Engineer: The target is a GCN5 family N-acetyltransferase from Fusobacteriaceae: MKIRQIEAGDAEKFLRMLKKLDSETEFMMYEPGERRTTLEEQREIIERVQKNGDPVFLVENEEEIVGFLGGRRGTFNRVKHTVYIAMGIVEGYRGQGIGRKLMEQLDRWNVENDISRSELTVMCHNERAVSLYEGMGYQIEGRRKKSLLVDGRFVDEYYMGKTY

The starting binder is a nanobody: QVQLQESGGGLVQAGGSLKLSCTASGLTDDINAMGWFRQIARKKREFVASILLSSGSTNYLDSVKGRFIISRDDAKNTLYLQMNSLKPEDTAVYYCAAISLLLFEPPSEGNNYWGQGTQVTVSS

How does it sit?

Analyst: All structures and binding outcomes here come from computation, with nothing measured. Numbering is sequential along each chain. The binder's CDR2 lies against a helix bearing target Glu40, Glu41 and Glu44. In CDR3, Leu103 nestles among target Phe14, Ile45, Val49 and Val56, while Phe104 meets target Leu18, Phe68, Gly70 and Ala86.

Engineer: What does Asp30Gln/Leu101Phe/Pro106Met do to the binder?

Analyst: The predicted effect is neutral, so the starting design remains the parent. Gln30 in CDR1 stays peripheral, and Phe101 in CDR3 keeps leucine's contacts with target Glu41 and Ile45. Met106 trades target Met29 and Tyr30 for Arg72 and Tyr84. Gains and losses may cancel.

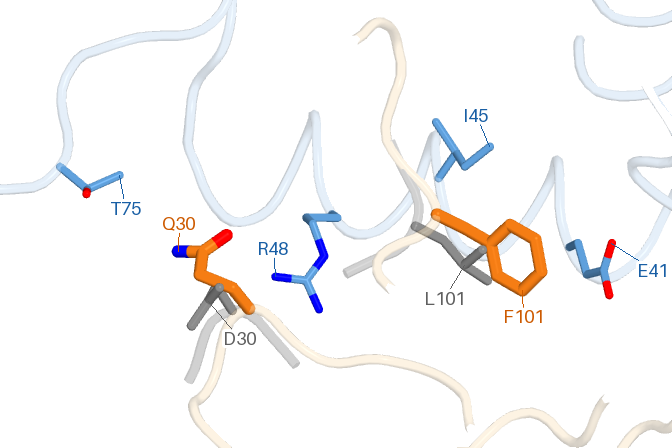
Leu101Phe and Asp30Gln near target Glu41, Ile45, Arg48 and Thr75, with old side chains gray, new ones orange and target residues blue. The close-ups each come from a single predicted structure, whose polar contacts are dashed; the text follows the consensus of the predictions, so the two can differ.

Engineer: And Ser100Gln in CDR3?

Analyst: Again the predicted effect is neutral, and the parent stays. Neither side chain touches the target consistently, which probably explains the indifference.

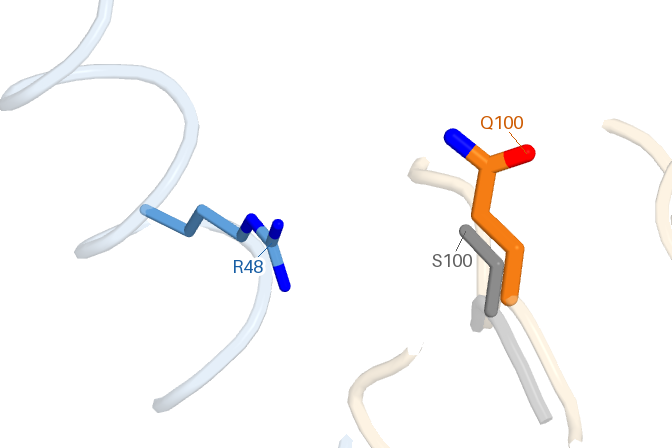
Ser100Gln with target Arg48.

Engineer: What about Phe104Val?

Analyst: Here the predicted effect is positive, making this the parent. Valine keeps target Leu18 and Phe68 and the backbone hydrogen bond to target Arg35, exchanging Gly70 and Ala86 for Phe14. A compact hydrophobic group may fit this pocket more easily than a ring.

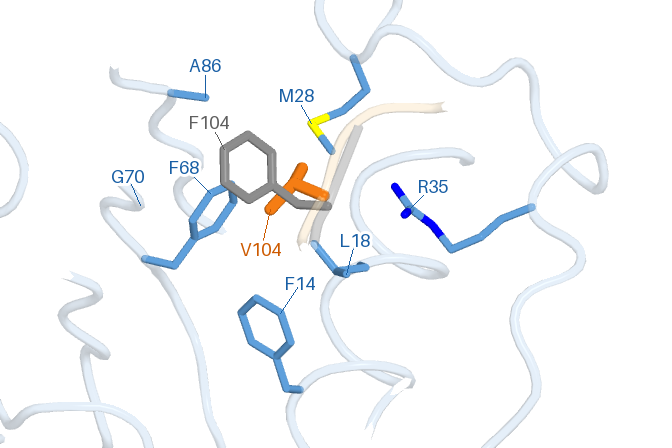
Phe104Val among target Phe14, Leu18, Arg35, Phe68, Gly70 and Ala86.

Engineer: How does Leu52Tyr/Asn59Ala/Leu101Tyr fare?

Analyst: Its predicted effect is strongly negative. In CDR2, Tyr52 loses target Glu44, and Ala59 cannot make asparagine's hydrogen bonds to target Glu41 and the Arg36 backbone. Tyr101 comes away from target Glu41 and Ile45. Any of these losses could contribute.

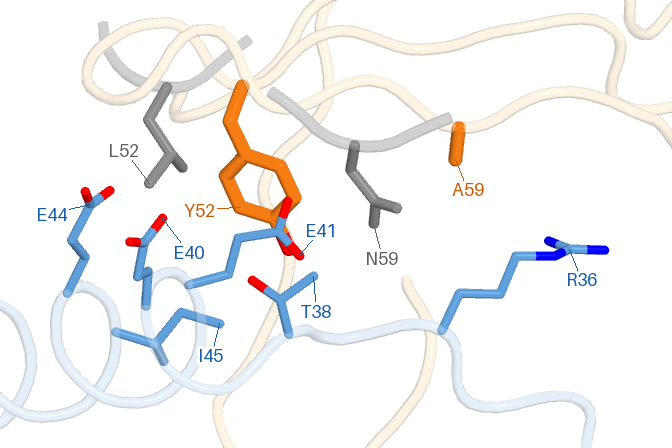
Leu52Tyr and Asn59Ala beside target Arg36, Thr38, Glu41 and Glu44.

Engineer: What happens with Ser54Val/Val104Leu?

Analyst: The predicted effect is negative. Val54 in CDR2 lacks the hydroxyl that bonded to target Glu44. Leu104 leaves target Phe14, Leu18 and Phe68 for strand residues including Gly70, Tyr84 and Ala86. The trial cannot separate the two substitutions.

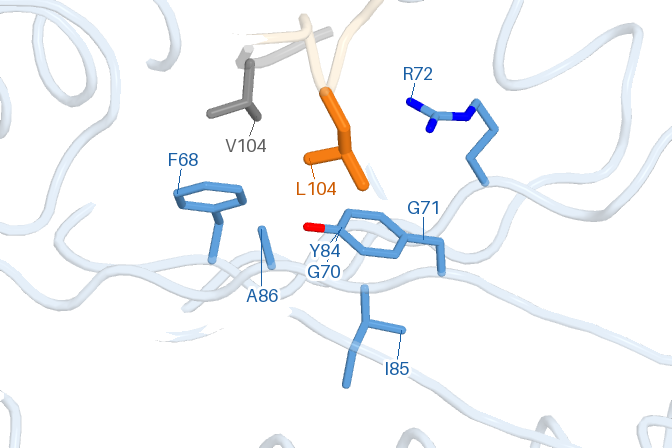
Val104Leu near target Gly70, Gly71, Arg72, Tyr84 and Ala86.

Engineer: And Val104Tyr/Pro107Tyr?

Analyst: That pair has a negative predicted effect. Tyr104 keeps target Leu18 and Phe68 but swaps Phe14 for Ala86. Where proline only grazed target Tyr30, Tyr107 hydrogen-bonds to it and to target Glu41. Restoring a ring at 104 or losing proline's rigidity may outweigh those bonds.

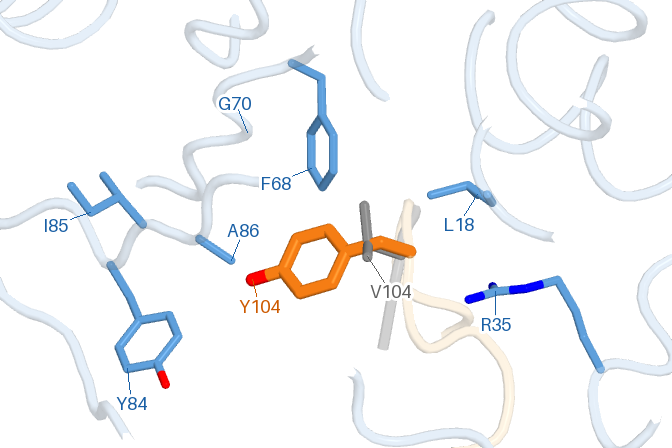
Val104Tyr among target Leu18, Arg35, Phe68 and Ala86.

Engineer: What does Asp30Ile/Leu52Phe/Ser55Arg bring?

Analyst: A negative predicted effect. Ile30 remains marginal, Phe52 adds target Ile45, and Arg55, replacing a serine bonded to target Glu44, keeps that partner and forms a salt bridge with target Glu47. Binder Leu101 loses target Ile45, so Phe52 may simply displace a useful neighbor.

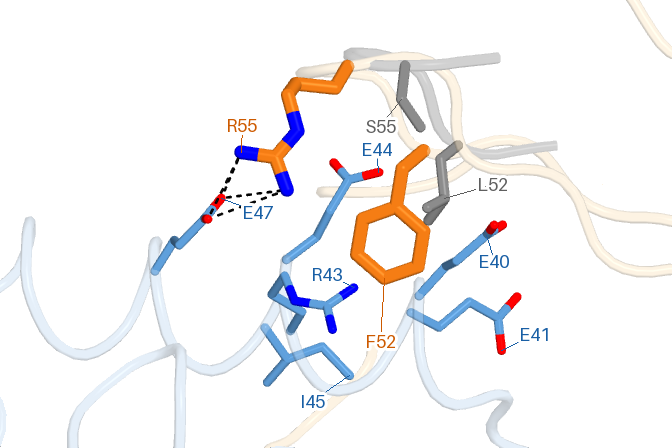
Leu52Phe and Ser55Arg along target Glu41, Glu44, Ile45 and Glu47.

Engineer: How about Leu52Phe/Glu105Leu?

Analyst: The predicted effect is negative by a wide margin, and the binder shifts. Phe52 retains target Glu41 but loses Glu44. In CDR3, Glu105 only skimmed several residues, and leucine just brushes target Tyr84. The ring may sit poorly against the helix, though this trial alone cannot assign blame.

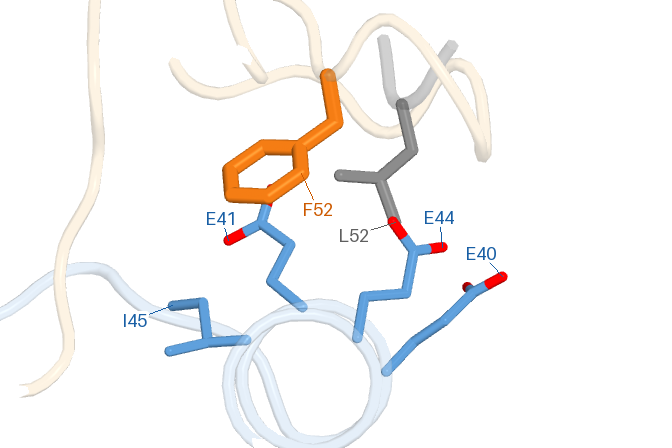
Leu52Phe beside target Glu40, Glu41, Glu44 and Ile45.

Engineer: And Leu52Phe/Leu102Ile/Pro106Leu?

Analyst: Its predicted effect is strongly negative, with no reliable placement of the binder. In the parent, Leu52 rests on target Glu41 and Glu44, Leu102 on target Arg72, and Pro106 on target Met29 and Tyr30. All three supports change, and without dependable new contacts the cause stays open.

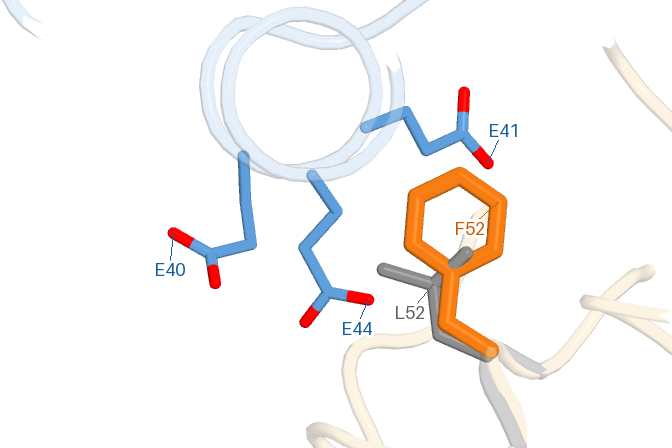
Leu52Phe laid onto the parent's pose, with target Glu40, Glu41 and Glu44.

Engineer: What comes of Ser50Tyr/Leu103Thr/Glu105Asp?

Analyst: A large negative predicted effect, and the pose is uncertain. Tyrosine replaces a small CDR2 serine bonded to target Glu41, while aspartate shortens the loosely engaged Glu105. Threonine is smaller and more polar than Leu103, so it plausibly suits the hydrophobic patch around target Phe14 poorly.

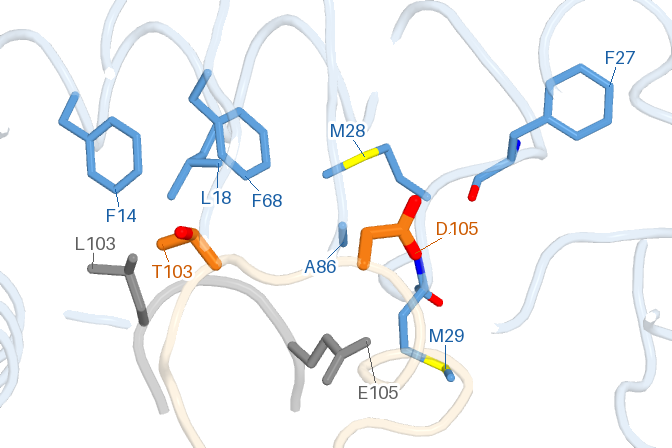
Leu103Thr and Glu105Asp with target Phe14, Leu18, Met29 and Phe68.

Engineer: What about Ser50Thr/Ser54Ile?

Analyst: The predicted effect comes out negative. Thr50 preserves the hydrogen bond to target Glu41, whereas Ile54 cannot make serine's bond to target Glu44. Valine lost it too, which suggests that this carboxylate prefers a hydroxyl partner at 54.

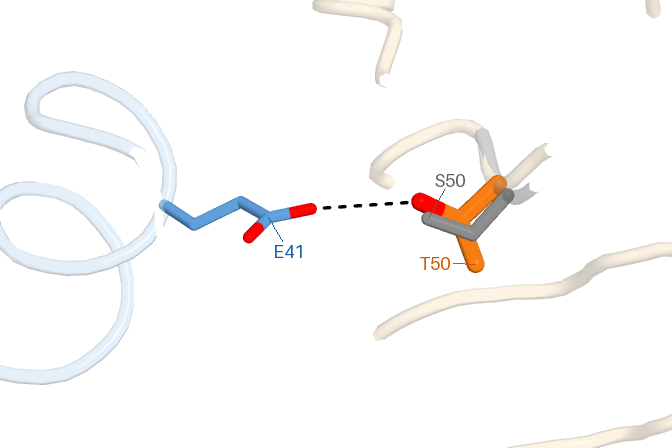
Ser50Thr beside target Glu41.

Engineer: And Ser57Asn/Leu103Ser?

Analyst: The predicted effect is sharply negative, and no trustworthy pose emerges. Ser57 in CDR2 hardly reached target Glu40, but Leu103 covered target Phe14, Ile45, Val49 and Val56. Both polar replacements at 103 accompany large setbacks, pointing to a hydrophobic anchor, although neither appears alone.

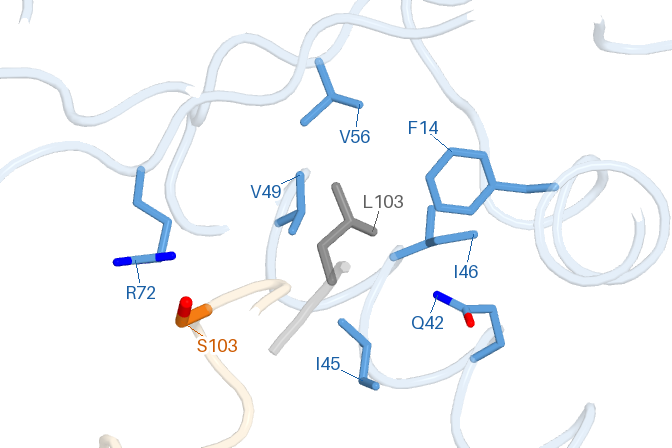
Leu103Ser laid onto the parent's pose, among target Phe14, Ile45, Val49 and Val56.

Engineer: What does Leu102Tyr do by itself?

Analyst: It has a negative predicted effect. Leucine lies against target Arg72, while tyrosine only grazes it and target Ile45. Binder Asn59 also loses its bond to the target Arg36 backbone. Despite new contacts elsewhere in CDR3, the larger ring seems to fit less well.

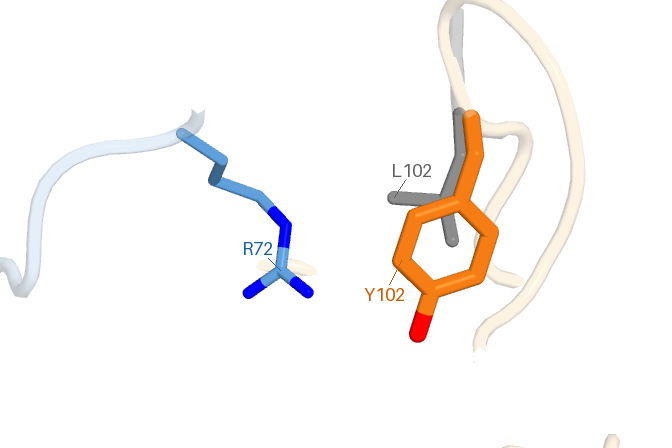
Leu102Tyr next to target Arg72.

Engineer: And Asn32Trp in CDR1?

Analyst: For this substitution the predicted effect is strongly negative. Asparagine scarcely meets target Arg48, whereas tryptophan presses against it and target Glu44. However, binder Ser55 and Asn59 lose their hydrogen bonds to target Glu44 and Glu41, respectively. The added bulk probably disturbs CDR2's hold on the helix.

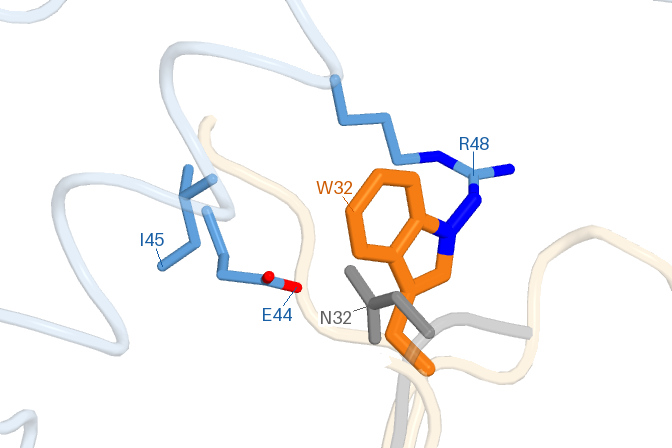
Asn32Trp against target Glu44, Ile45 and Arg48.

Engineer: How does Asn32Gln/Ser55Gly compare with the parent?

Analyst: The predicted effect is negative. Gln32 reaches target Glu44, Gly55 gives up serine's bond to it, and the binder moves. Binder Ser54 and Asn59 lose their glutamate bonds too. That echoes tryptophan at 32, though glycine may share responsibility.

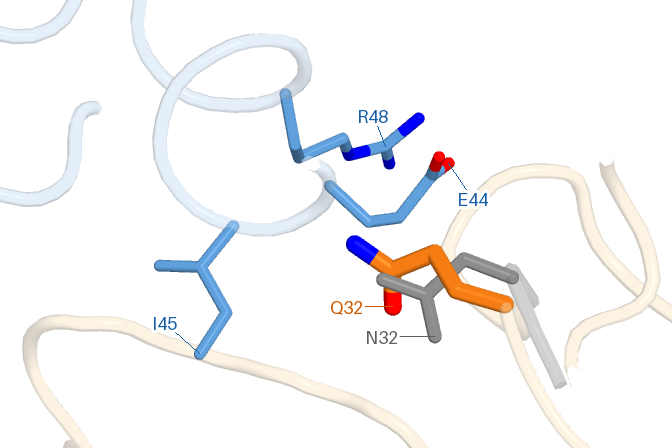
Asn32Gln near target Glu44, Ile45 and Arg48.

Engineer: What about Ser55Arg/Leu101Gly/Pro106Val?

Analyst: This trial's predicted effect is heavily negative, leaving the binder's position unresolved. Glycine removes the side chain that covered target Glu41 and Ile45. Arginine replaces a hydroxyl bonded to target Glu44, and valine replaces the proline against target Met29 and Tyr30. Lost packing and a floppier CDR3 are plausible causes.

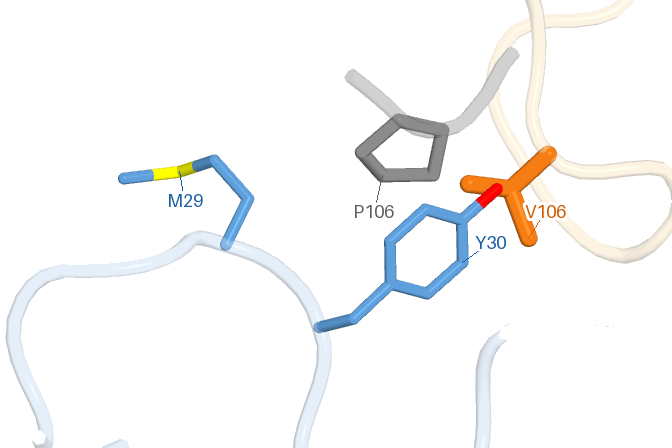
Pro106Val laid onto the parent's pose, with target Met29 and Tyr30.

Engineer: And Gly56Ser/Glu105Leu?

Analyst: The predicted effect is positive, and this becomes the parent. Position 56 in CDR2 makes no lasting contact either way, and Leu105, like the glutamate, touches the target only lightly. The binder shifts, with Val104 leaving target Leu18 and gaining Gly70, Tyr84 and Ala86. Shedding a poorly paired charge may help, but these contacts don't settle it. Leu105 also accompanied Phe52 in a large setback, which casts more suspicion on that ring.

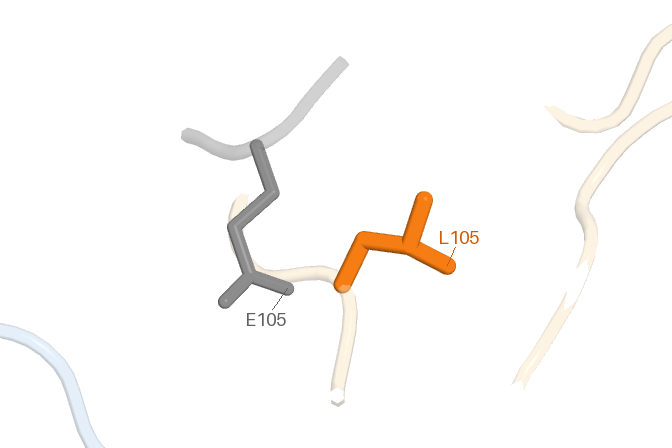
Glu105Leu with the old binder laid onto the new pose, and no target residue close enough to draw.

Engineer: What does Asp30Glu/Gly110Gln/Asn112Lys do?

Analyst: It gives a positive predicted effect and is carried forward. Glu30 keeps the backbone hydrogen bond that aspartate makes to target Arg48 in the parent. CDR3 positions 110 and 112 have no persistent target contact before or after, so the contacts leave this gain unexplained.

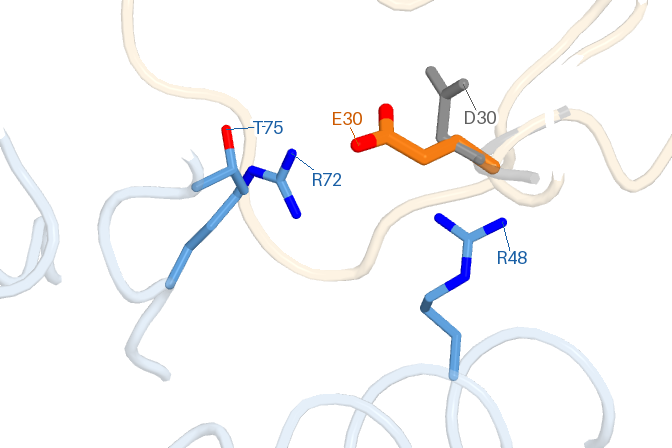
Asp30Glu near target Arg48, Arg72 and Thr75.

Engineer: Which design is best overall?

Analyst: That last one, carrying Asp30Glu/Gly56Ser/Phe104Val/Glu105Leu/Gly110Gln/Asn112Lys. Its modelled interface is confident, and it is predicted to bind far better than the start. Its sequence is: QVQLQESGGGLVQAGGSLKLSCTASGLTDEINAMGWFRQIARKKREFVASILLSSSSTNYLDSVKGRFIISRDDAKNTLYLQMNSLKPEDTAVYYCAAISLLLVLPPSEQNKYWGQGTQVTVSS

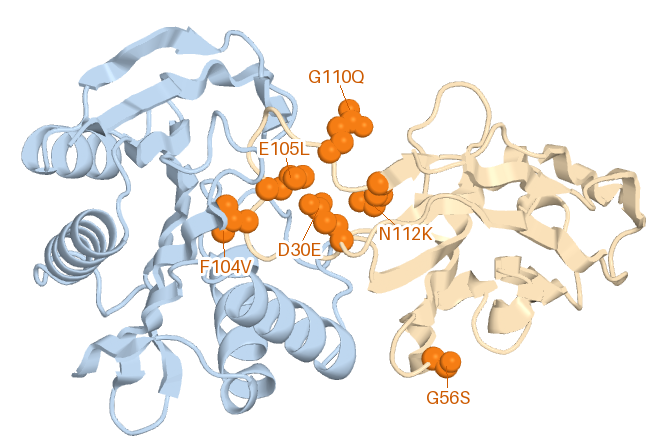
The final complex, target pale blue and binder pale orange, with side chains that differ from the start as orange spheres.

Engineer: So what does this target want from a binder?

Analyst: The predictions favor a hydrophobic CDR3 tip supported by polar CDR2 contacts. Leu103 covers target Phe14, Ile45, Val49 and Val56, flanked by Leu101 on target Ile45 and Leu102 on target Arg72. Compact Val104 finishes against target Gly70, Arg72, Tyr84 and Ala86. Prolines at 106 and 107 rest on target Tyr84, and Glu109 forms a salt bridge with target Arg72.

Along the acidic helix, they favor small hydrogen-bond donors: binder Ser50 and Asn59 for target Glu41, and Ser54 for target Glu44, with Leu52 packed alongside.

They disfavor bulky rings at binder positions 32 and 102. On weaker evidence from combined substitutions, they also disfavor aromatics at 52, hydrophobic residues at 54, glycine at 101 and small polar residues at 103. Added contacts tend not to pay when they disturb the existing grip on the helix.